# Binding the strand edge of a Bosea DUF6894 protein

A tryptophan sits near the end of a long β-strand in the target, a DUF6894 domain-containing protein from Bosea. A 94-residue minibinder pairs its first strand with that one and lays a helix against the neighbouring hydrophobic surface. Every structure and outcome here is computed, and none is measured.

Target sequence: MPRYFFDIFNGEAGPVDLRGHELDDEAAARAVALQTLADVARKDIPRGGEARITVRVRRNGVPIYSAVMTLNEQWIRLDS

Starting binder: DPNELFERIGTLRLEDIDERTGEVIKRFDAVPEMIIDSNGNIIFRPARVTATGKPPKEFRFDLDLDSDDDDEDDAFFALLLFLLAIGAALLAAN

The two are predicted to dock like this:
Amino acid sequence: MPRYFFDIFNGEAGPVDLRGHELDDEAAARAVALQTLADVARKDIPRGGEARITVRVRRNGVPIYSAVMTLNEQWIRLDS
Amino acid sequence: DPNELFERIGTLRLEDIDERTGEVIKRFDAVPEMIIDSNGNIIFRPARVTATGKPPKEFRFDLDLDSDDDDEDDAFFALLLFLLAIGAALLAAN
């Protein structure tokens, strides 16, 4: 089975995946990447403020899939 | 409560990349937006959703999420999951 590597950046930088995962195919790797993005987002949403989350999938040393999410939140006072 | 409005805006971008050329083959973009108005109502604005190789096609989603005073994070996460599912389906359609 091919080995896929998942680099997870919460902000500007993050750990490079040196271990990887053996998965059936690209579709399985994309599914893992999206679940990973969702898991990280679940943790960051309650923290508030600003966030940028990147999940990058590599195979054979090169990127094959990228998932990026940003969040920004604020309170706005209405003048009326 | 006072005249306050809570706004949460995000972006979501999913890309398939050709491993031989490094070029983006397919892309899905969405702009999730949630507002809590002064009455505590959770409102999802239309999420702009675009797909690869086409003019942008915008979708409006009226999510009727049950909410109480502490559910805004869960509501936004549900919107995010919905958009991730749509993105996965659109990218997998080829």
């Amino acid at each position: 089975m091919p080995r896929y590597f998942f680099d997870i950046f919460n902000g500007e930088a993050g750990p490079v995946d040196l271990r990887g995962h053996e998965l059936d195919d690209e579709a399985a790797a994309r599914a893992v990447a999206l679940q990973t993005l969702a898991d990280v987002a679940r943790k960051d949403i309650p923290r508030g403020g600003e966030a940028r989350i990147t999940v990058r999938v590599r195979r054979n040393g090169v990127p094959i899939y990228s998932a990026v999410m940003t969040l920004n939140e604020q309170w706005i006072r209405l003048d009326s | 409560d006072p005249n306050e409005l809570f706004e949460r805006i995000g972006t979501l971008r999913l890309e398939d990349i050709d491993e031989r050329t490094g070029e983006v083959i397919k892309r899905f973009d969405a702009v999730p937006e949630m507002i809590i108005d002064s009455n505590g109502n959770i409102i999802f604005r239309p999420a702009r959703v675009t797909a690869t190789g086409k003019p942008p096609k915008e979708f409006r989603f009226d999510l009727d999420l049950d909410s109480d005073d502490d559910d805004e994070d869960d509501a936004f996460f549900a919107l995010l999951l919905f958009l991730l599912a749509i993105g996965a389906a659109l990218l997998a359609a080829n």

Mutations are always in the binder. Each mutant is built on and compared with the incumbent, the best design so far.

## The paired strands

Could F6→L boost affinity for the target? No, binding likely stays level. F6 lies against target E73 and W75, whereas the smaller leucine meets target R77 in a different pose. The starting design remains the incumbent.

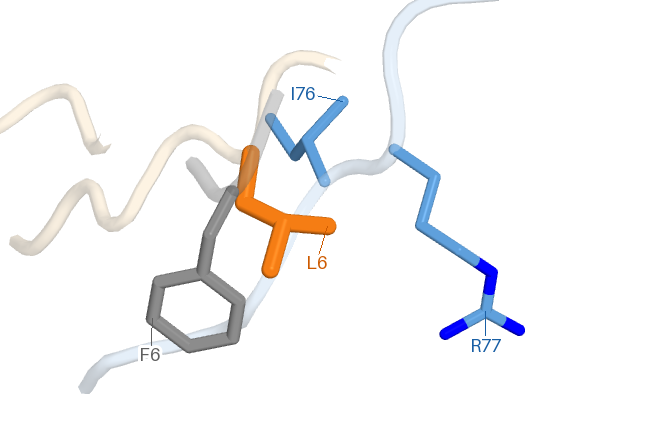
F6→L near target I76 and R77, with the old side chain gray, the new one orange and target residues blue. Only one of the repeated predictions is pictured each time, with dashes for its possible hydrogen bonds; some don't hold up in repeat predictions, and the text doesn't count them.

Does N3→Y + E4→R + L12→Q leave binding intact? No, predicted binding falls sharply. The pose changes, and none of the new residues holds a contact. Gone are N3's backbone hydrogen bond to target L78 and E4's contacts with target W75 and R77. Arginine may be repelled by R77, while glutamine puts a polar group by the target's hydrophobic L37, V68 and M69.

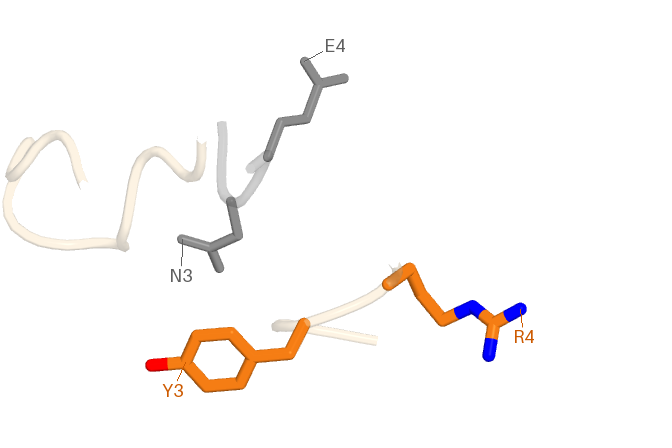
N3→Y + E4→R, with no target residue near enough to draw.

Does N3→I + I9→L + E19→D improve complementarity at the interface? No, modelled binding is far worse, and no reliable pose emerges. In the incumbent, N3 and I9 make backbone bonds to target L78 and N72, and E19 forms a salt bridge with target R59. Two of the mutations look conservative, but none can be judged separately.

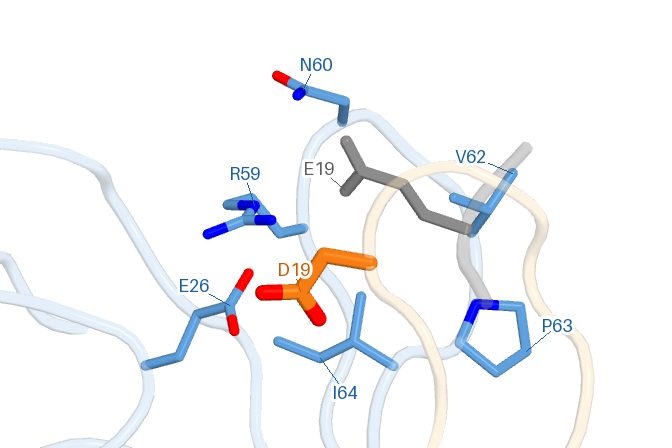
E19→D placed on the incumbent's pose, near target R59, P63 and I64.

Could E4→W + R8→W + L84→I strengthen binding? No, it likely weakens it. W4 covers target W75, I76 and R77, and W8 trades a salt bridge with target E73 for packing that reaches target I45 and L71. The pose shifts, I84 loses leucine's faint contacts, and the binder's D73 and F76 come off I45. W8 may be crowding out the helix.

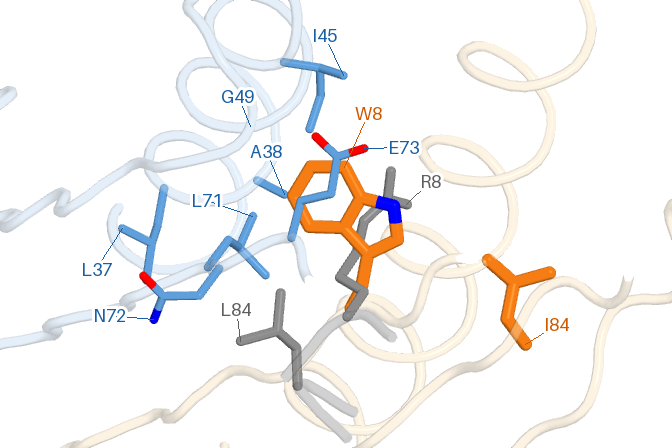
R8→W + L84→I among target L37, A38, I45, L71 and E73.

Does L5→A + G10→F + E15→S preserve binding? Yes, the prediction is essentially unchanged, and the incumbent stays. A5 and S15 keep their backbone bonds to target I76 and S66, which need no particular side chain. F10 adds packing on target L71, but the binder's F77 leaves target I45, so gains and losses may cancel.

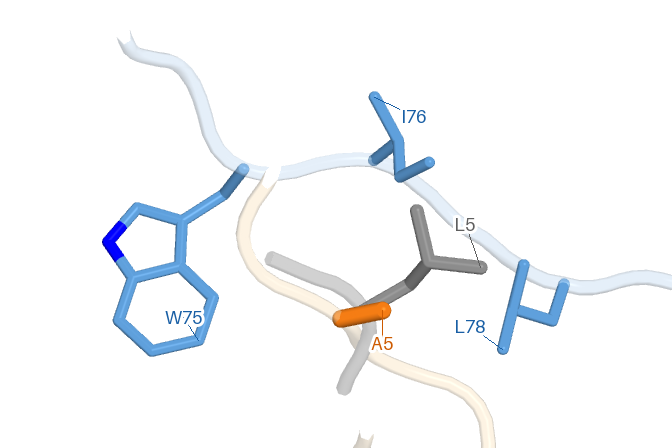
L5→A beside target W75, I76 and L78.

Does E4→F improve the fit? Yes, predicted binding improves, and this mutant becomes the incumbent. Glutamate touches target W75 and pairs with R77. Phenylalanine gives up the salt bridge but spreads across target W75, I76 and R77. A ring seems to suit the flat indole and arginine surfaces better than a charge does. W4 makes the same contacts, so that mutant's setback may lie with its other mutations.

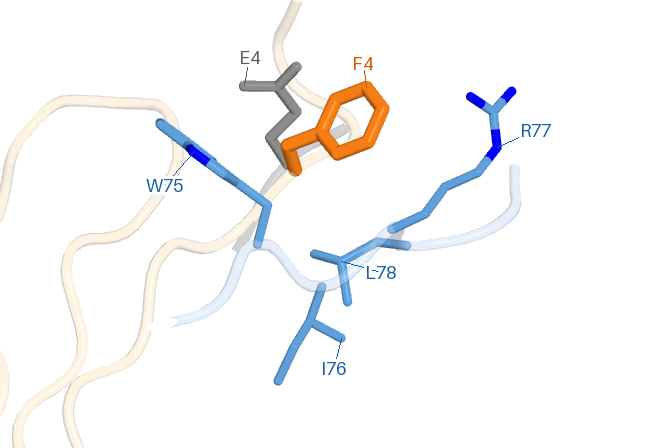
E4→F beside target W75, I76, R77 and L78.

Could L5→F + R8→E + D16→H raise affinity? No, it likely lowers it greatly. The pose shifts, and F5 loses the hold on target I76 and L78. H16 gains a hydrogen bond to target Y65 but lacks aspartate's salt bridge with target R30. E8 puts a negative charge where arginine pairs with target E73, a plausible though untested cause.

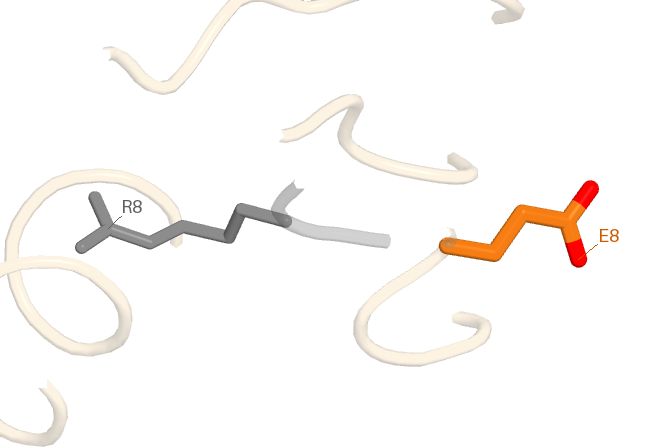
R8→E, with no target residue near enough to draw.

## The helix and the strand alongside it

Does E19→K + F76→N + L81→F leave binding intact? No, it severely impairs predicted binding. K19 cannot pair with target R59, and F81 loses leucine's light touch on target A38. N76 abandons target I45 and L71, while the binder's D73 and F77 also lose contacts. A small polar residue is probably a poor cover for this hydrophobic patch.

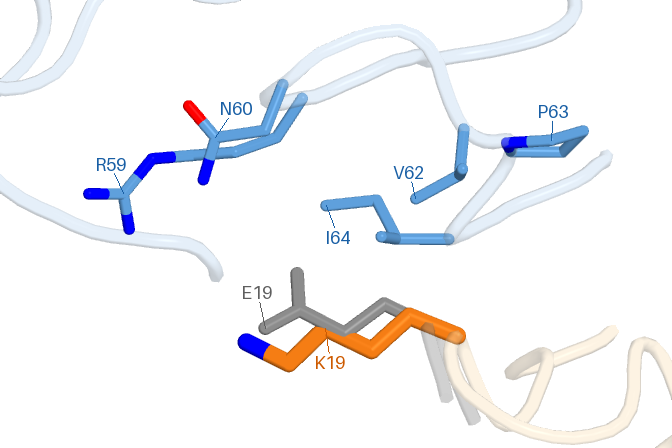
E19→K near target R59, V62, P63 and I64.

Does E7→K + L14→N + E15→A improve complementarity? No, computed binding is much worse, with no dependable pose. In the incumbent, E7 and E15 make backbone bonds to target Q74 and S66, and L14 rests on target L34 and A67. Making that leucine polar is a reasonable suspect, though it is not tested alone.

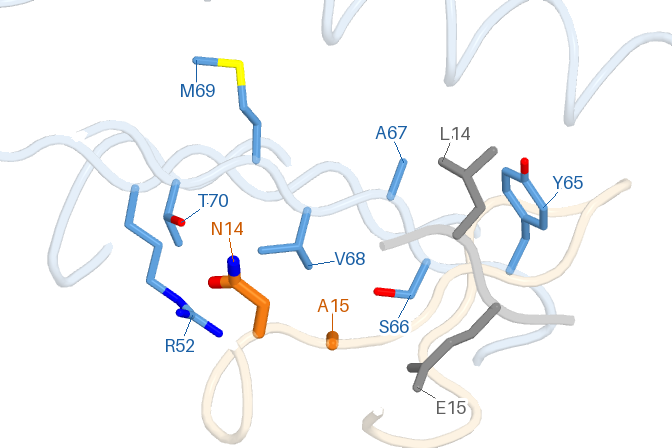
L14→N + E15→A placed on the incumbent's pose, along target Y65, S66, A67 and V68.

Could F76→L tighten binding? No, it likely weakens it drastically. Leucine still touches target I45 but no longer reaches L71. The binder's D73 leaves I45 and its F77 leaves target A38, the same losses that accompany N76. This single mutation suggests that hydrophobicity is not enough, and that the ring's size and shape seat the helix.

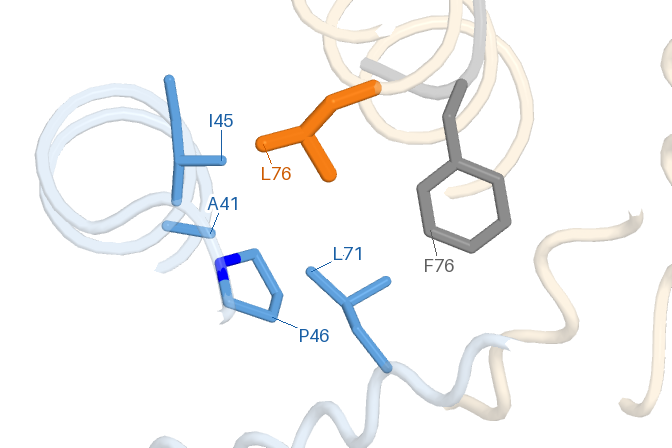
F76→L among target A41, I45, P46 and L71.

Does L5→M preserve binding? Yes, predicted binding holds about steady, and the incumbent stays. Like leucine and alanine, methionine bonds through its backbone to target I76 and leans on L78. The side chain here seems to have some freedom.

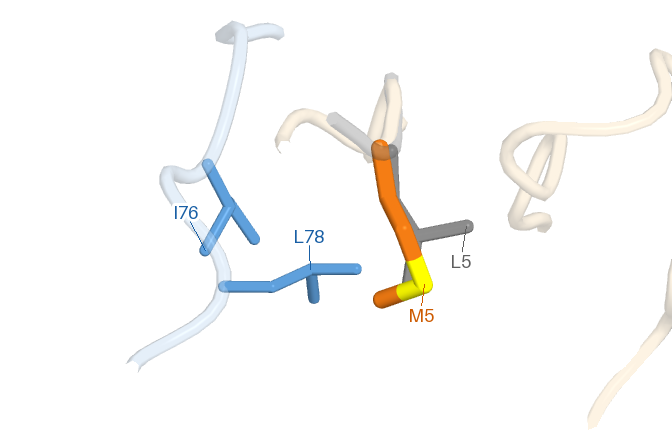
L5→M beside target I76 and L78.

Does L5→E + E15→D + E19→L improve the fit? No, modelled binding worsens. The strand slides by two residues, so E5 bonds to target L78 instead of I76, and D15 to target V68 instead of S66. L19 replaces the salt bridge to target R59 with broad packing around target P63 to S66. That packing may encourage a less favorable register.

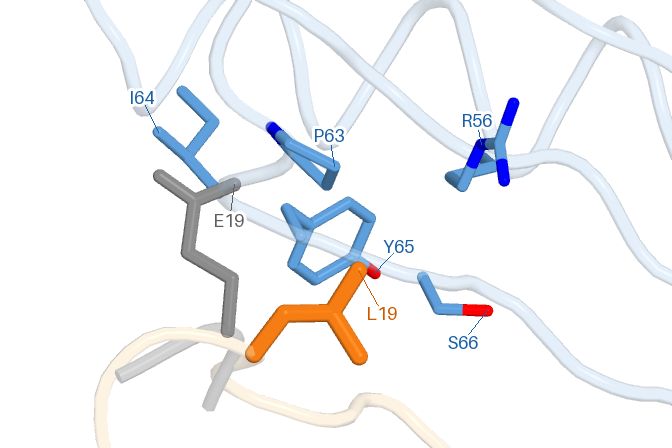
E19→L with target R56, P63, I64, Y65 and S66.

Could I9→N + E15→K + D74→P boost affinity? No, it likely reduces it sharply, and no pose is trustworthy. The incumbent's I9 and E15 bond to the backbone of target N72 and S66, and its D74 pairs with target R42. Asparagine is a poorer strand former than isoleucine and proline can distort a helix, so the binder's own structure may suffer.

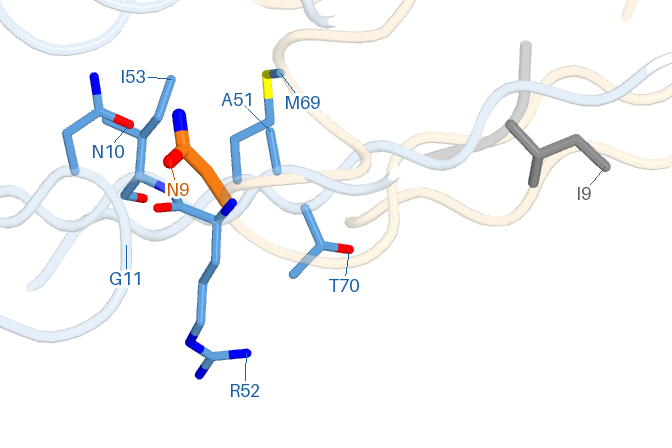
I9→N placed on the incumbent's pose, near target I53, M69 and T70.

Does F6→S + T11→S + E15→Y leave binding intact? No, predicted binding drops steeply, again without a credible pose. The mutations remove the ring that lies on target E73 and W75, trim the threonine that hydrogen-bonds to target T70, and add bulk opposite target S66. Two serines may weaken the strand, but the blame cannot be divided.

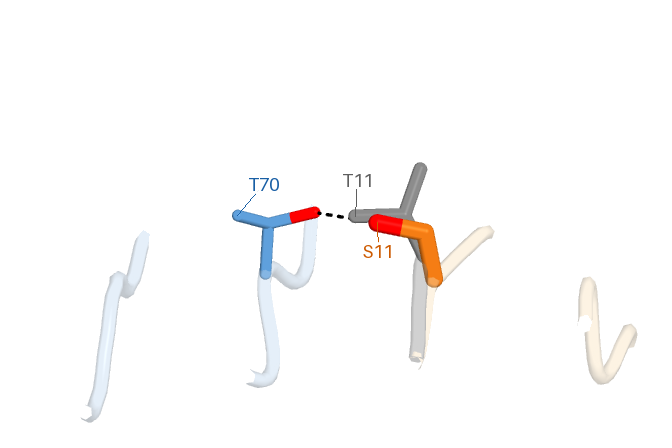
T11→S with target T70.

## The margins of the interface

Does L5→E + E19→Y + D74→E improve complementarity? No, predicted binding is about the same, so the incumbent stays. E5 keeps leucine's contacts with target I76 and L78, which suggests it does not force the earlier slide by itself. Y19 and E74 give up the salt bridges to target R59 and R42, and neither bridge appears essential.

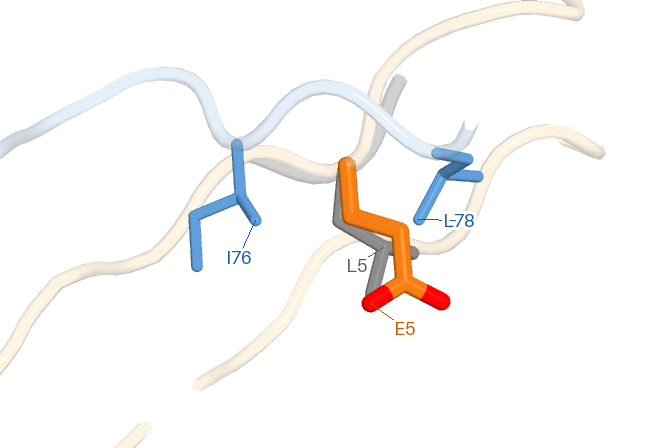
L5→E beside target I76 and L78.

Could D73→I strengthen binding? No, it likely stays level, and the mutation is not kept. Aspartate already touches target I45, and isoleucine extends that contact to P46. Extra hydrophobic surface at this edge of the patch seems to add little.

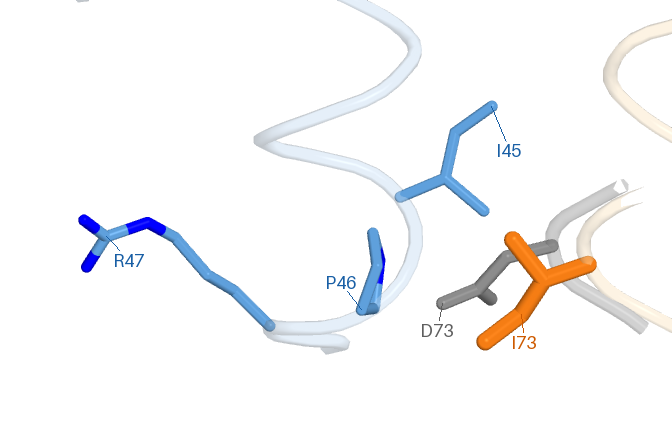
D73→I near target I45, P46 and R47.

Does E7→Q + D16→N + A93→P preserve binding? Yes, and it improves predicted binding, making this the new incumbent. Q7 keeps the backbone bond to target Q74 and the packing on I76, and adds another hydrogen bond to Q74, as an amide readily can. N16 stays on target Y65 but loses the salt bridge to target R30, which P93 now grazes. The new bond may help, but the credit belongs to the set.

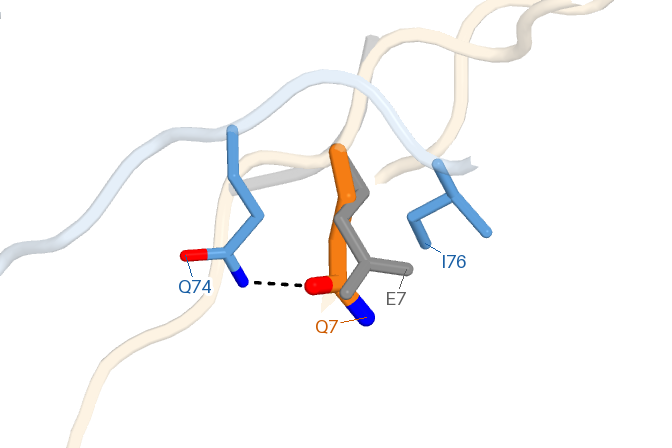
E7→Q beside target Q74 and I76.

Does L81→E improve the fit? No, modelled binding worsens. Leucine only brushes target A38, whereas glutamate lies against target R42. The pose shifts and the strand slips, with L5 bonding to target L78 and Q7 to target I76. The local contacts do not explain this distant change.

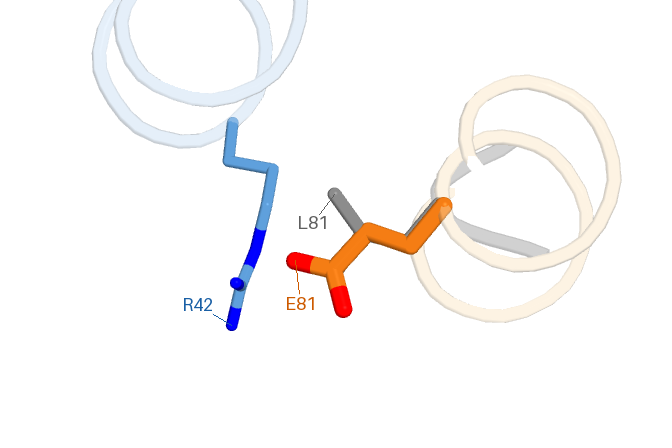
L81→E beside target R42.

Could N3→E raise affinity? No, binding likely stays level, and the incumbent stands. Both residues hold target L78 through the backbone, and a new contact between the binder's P2 and target R77 brings no clear gain.

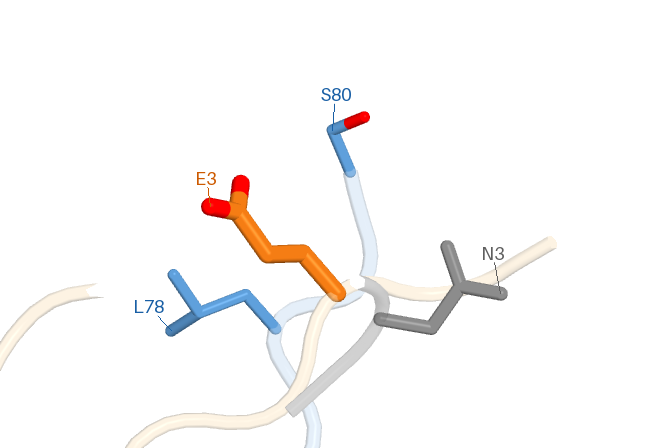
N3→E near target L78 and S80.

## What the target wants

The best design carries E4→F + E7→Q + D16→N + A93→P and is predicted to bind far better than the start, with a confidently modelled interface.

Final binder: DPNFLFQRIGTLRLENIDERTGEVIKRFDAVPEMIIDSNGNIIFRPARVTATGKPPKEFRFDLDLDSDDDDEDDAFFALLLFLLAIGAALLAPN

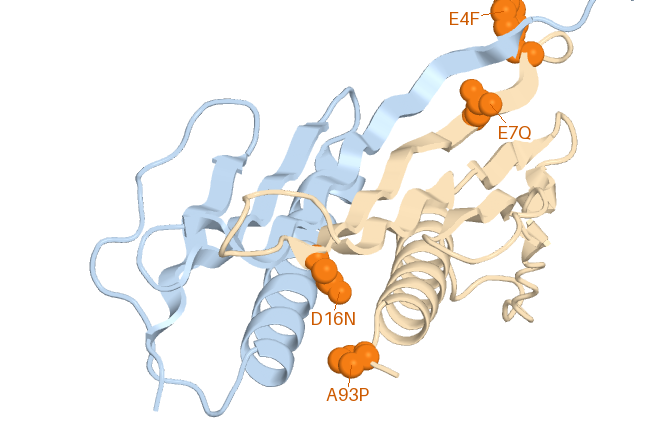
The final complex, with the target pale blue, the binder pale orange and the side chains that differ from the start as orange spheres.

The predictions favor a binder strand paired in register with target I64 through L78. Along it, they favor phenylalanine at binder position 4, over target W75 and R77. The amides Q7 and N16 are favored as a set with P93. The binder's R8 opposite target E73, T11 opposite T70, and hydrophobic I9 and L14 are worth keeping, although they change only in combinations. Binder positions 3 and 5 accept some variety, and the salt bridges from positions 19 and 74 look optional.

On the binder's helix, the predictions favor the full phenylalanine ring at position 76, spanning target I45 and L71. F77 and L80 complete that hydrophobic face in the model, though neither is tested. Avoid shrinking F76, placing glutamate at position 81, or adding contacts at the cost of the strand's register or the helix's seat.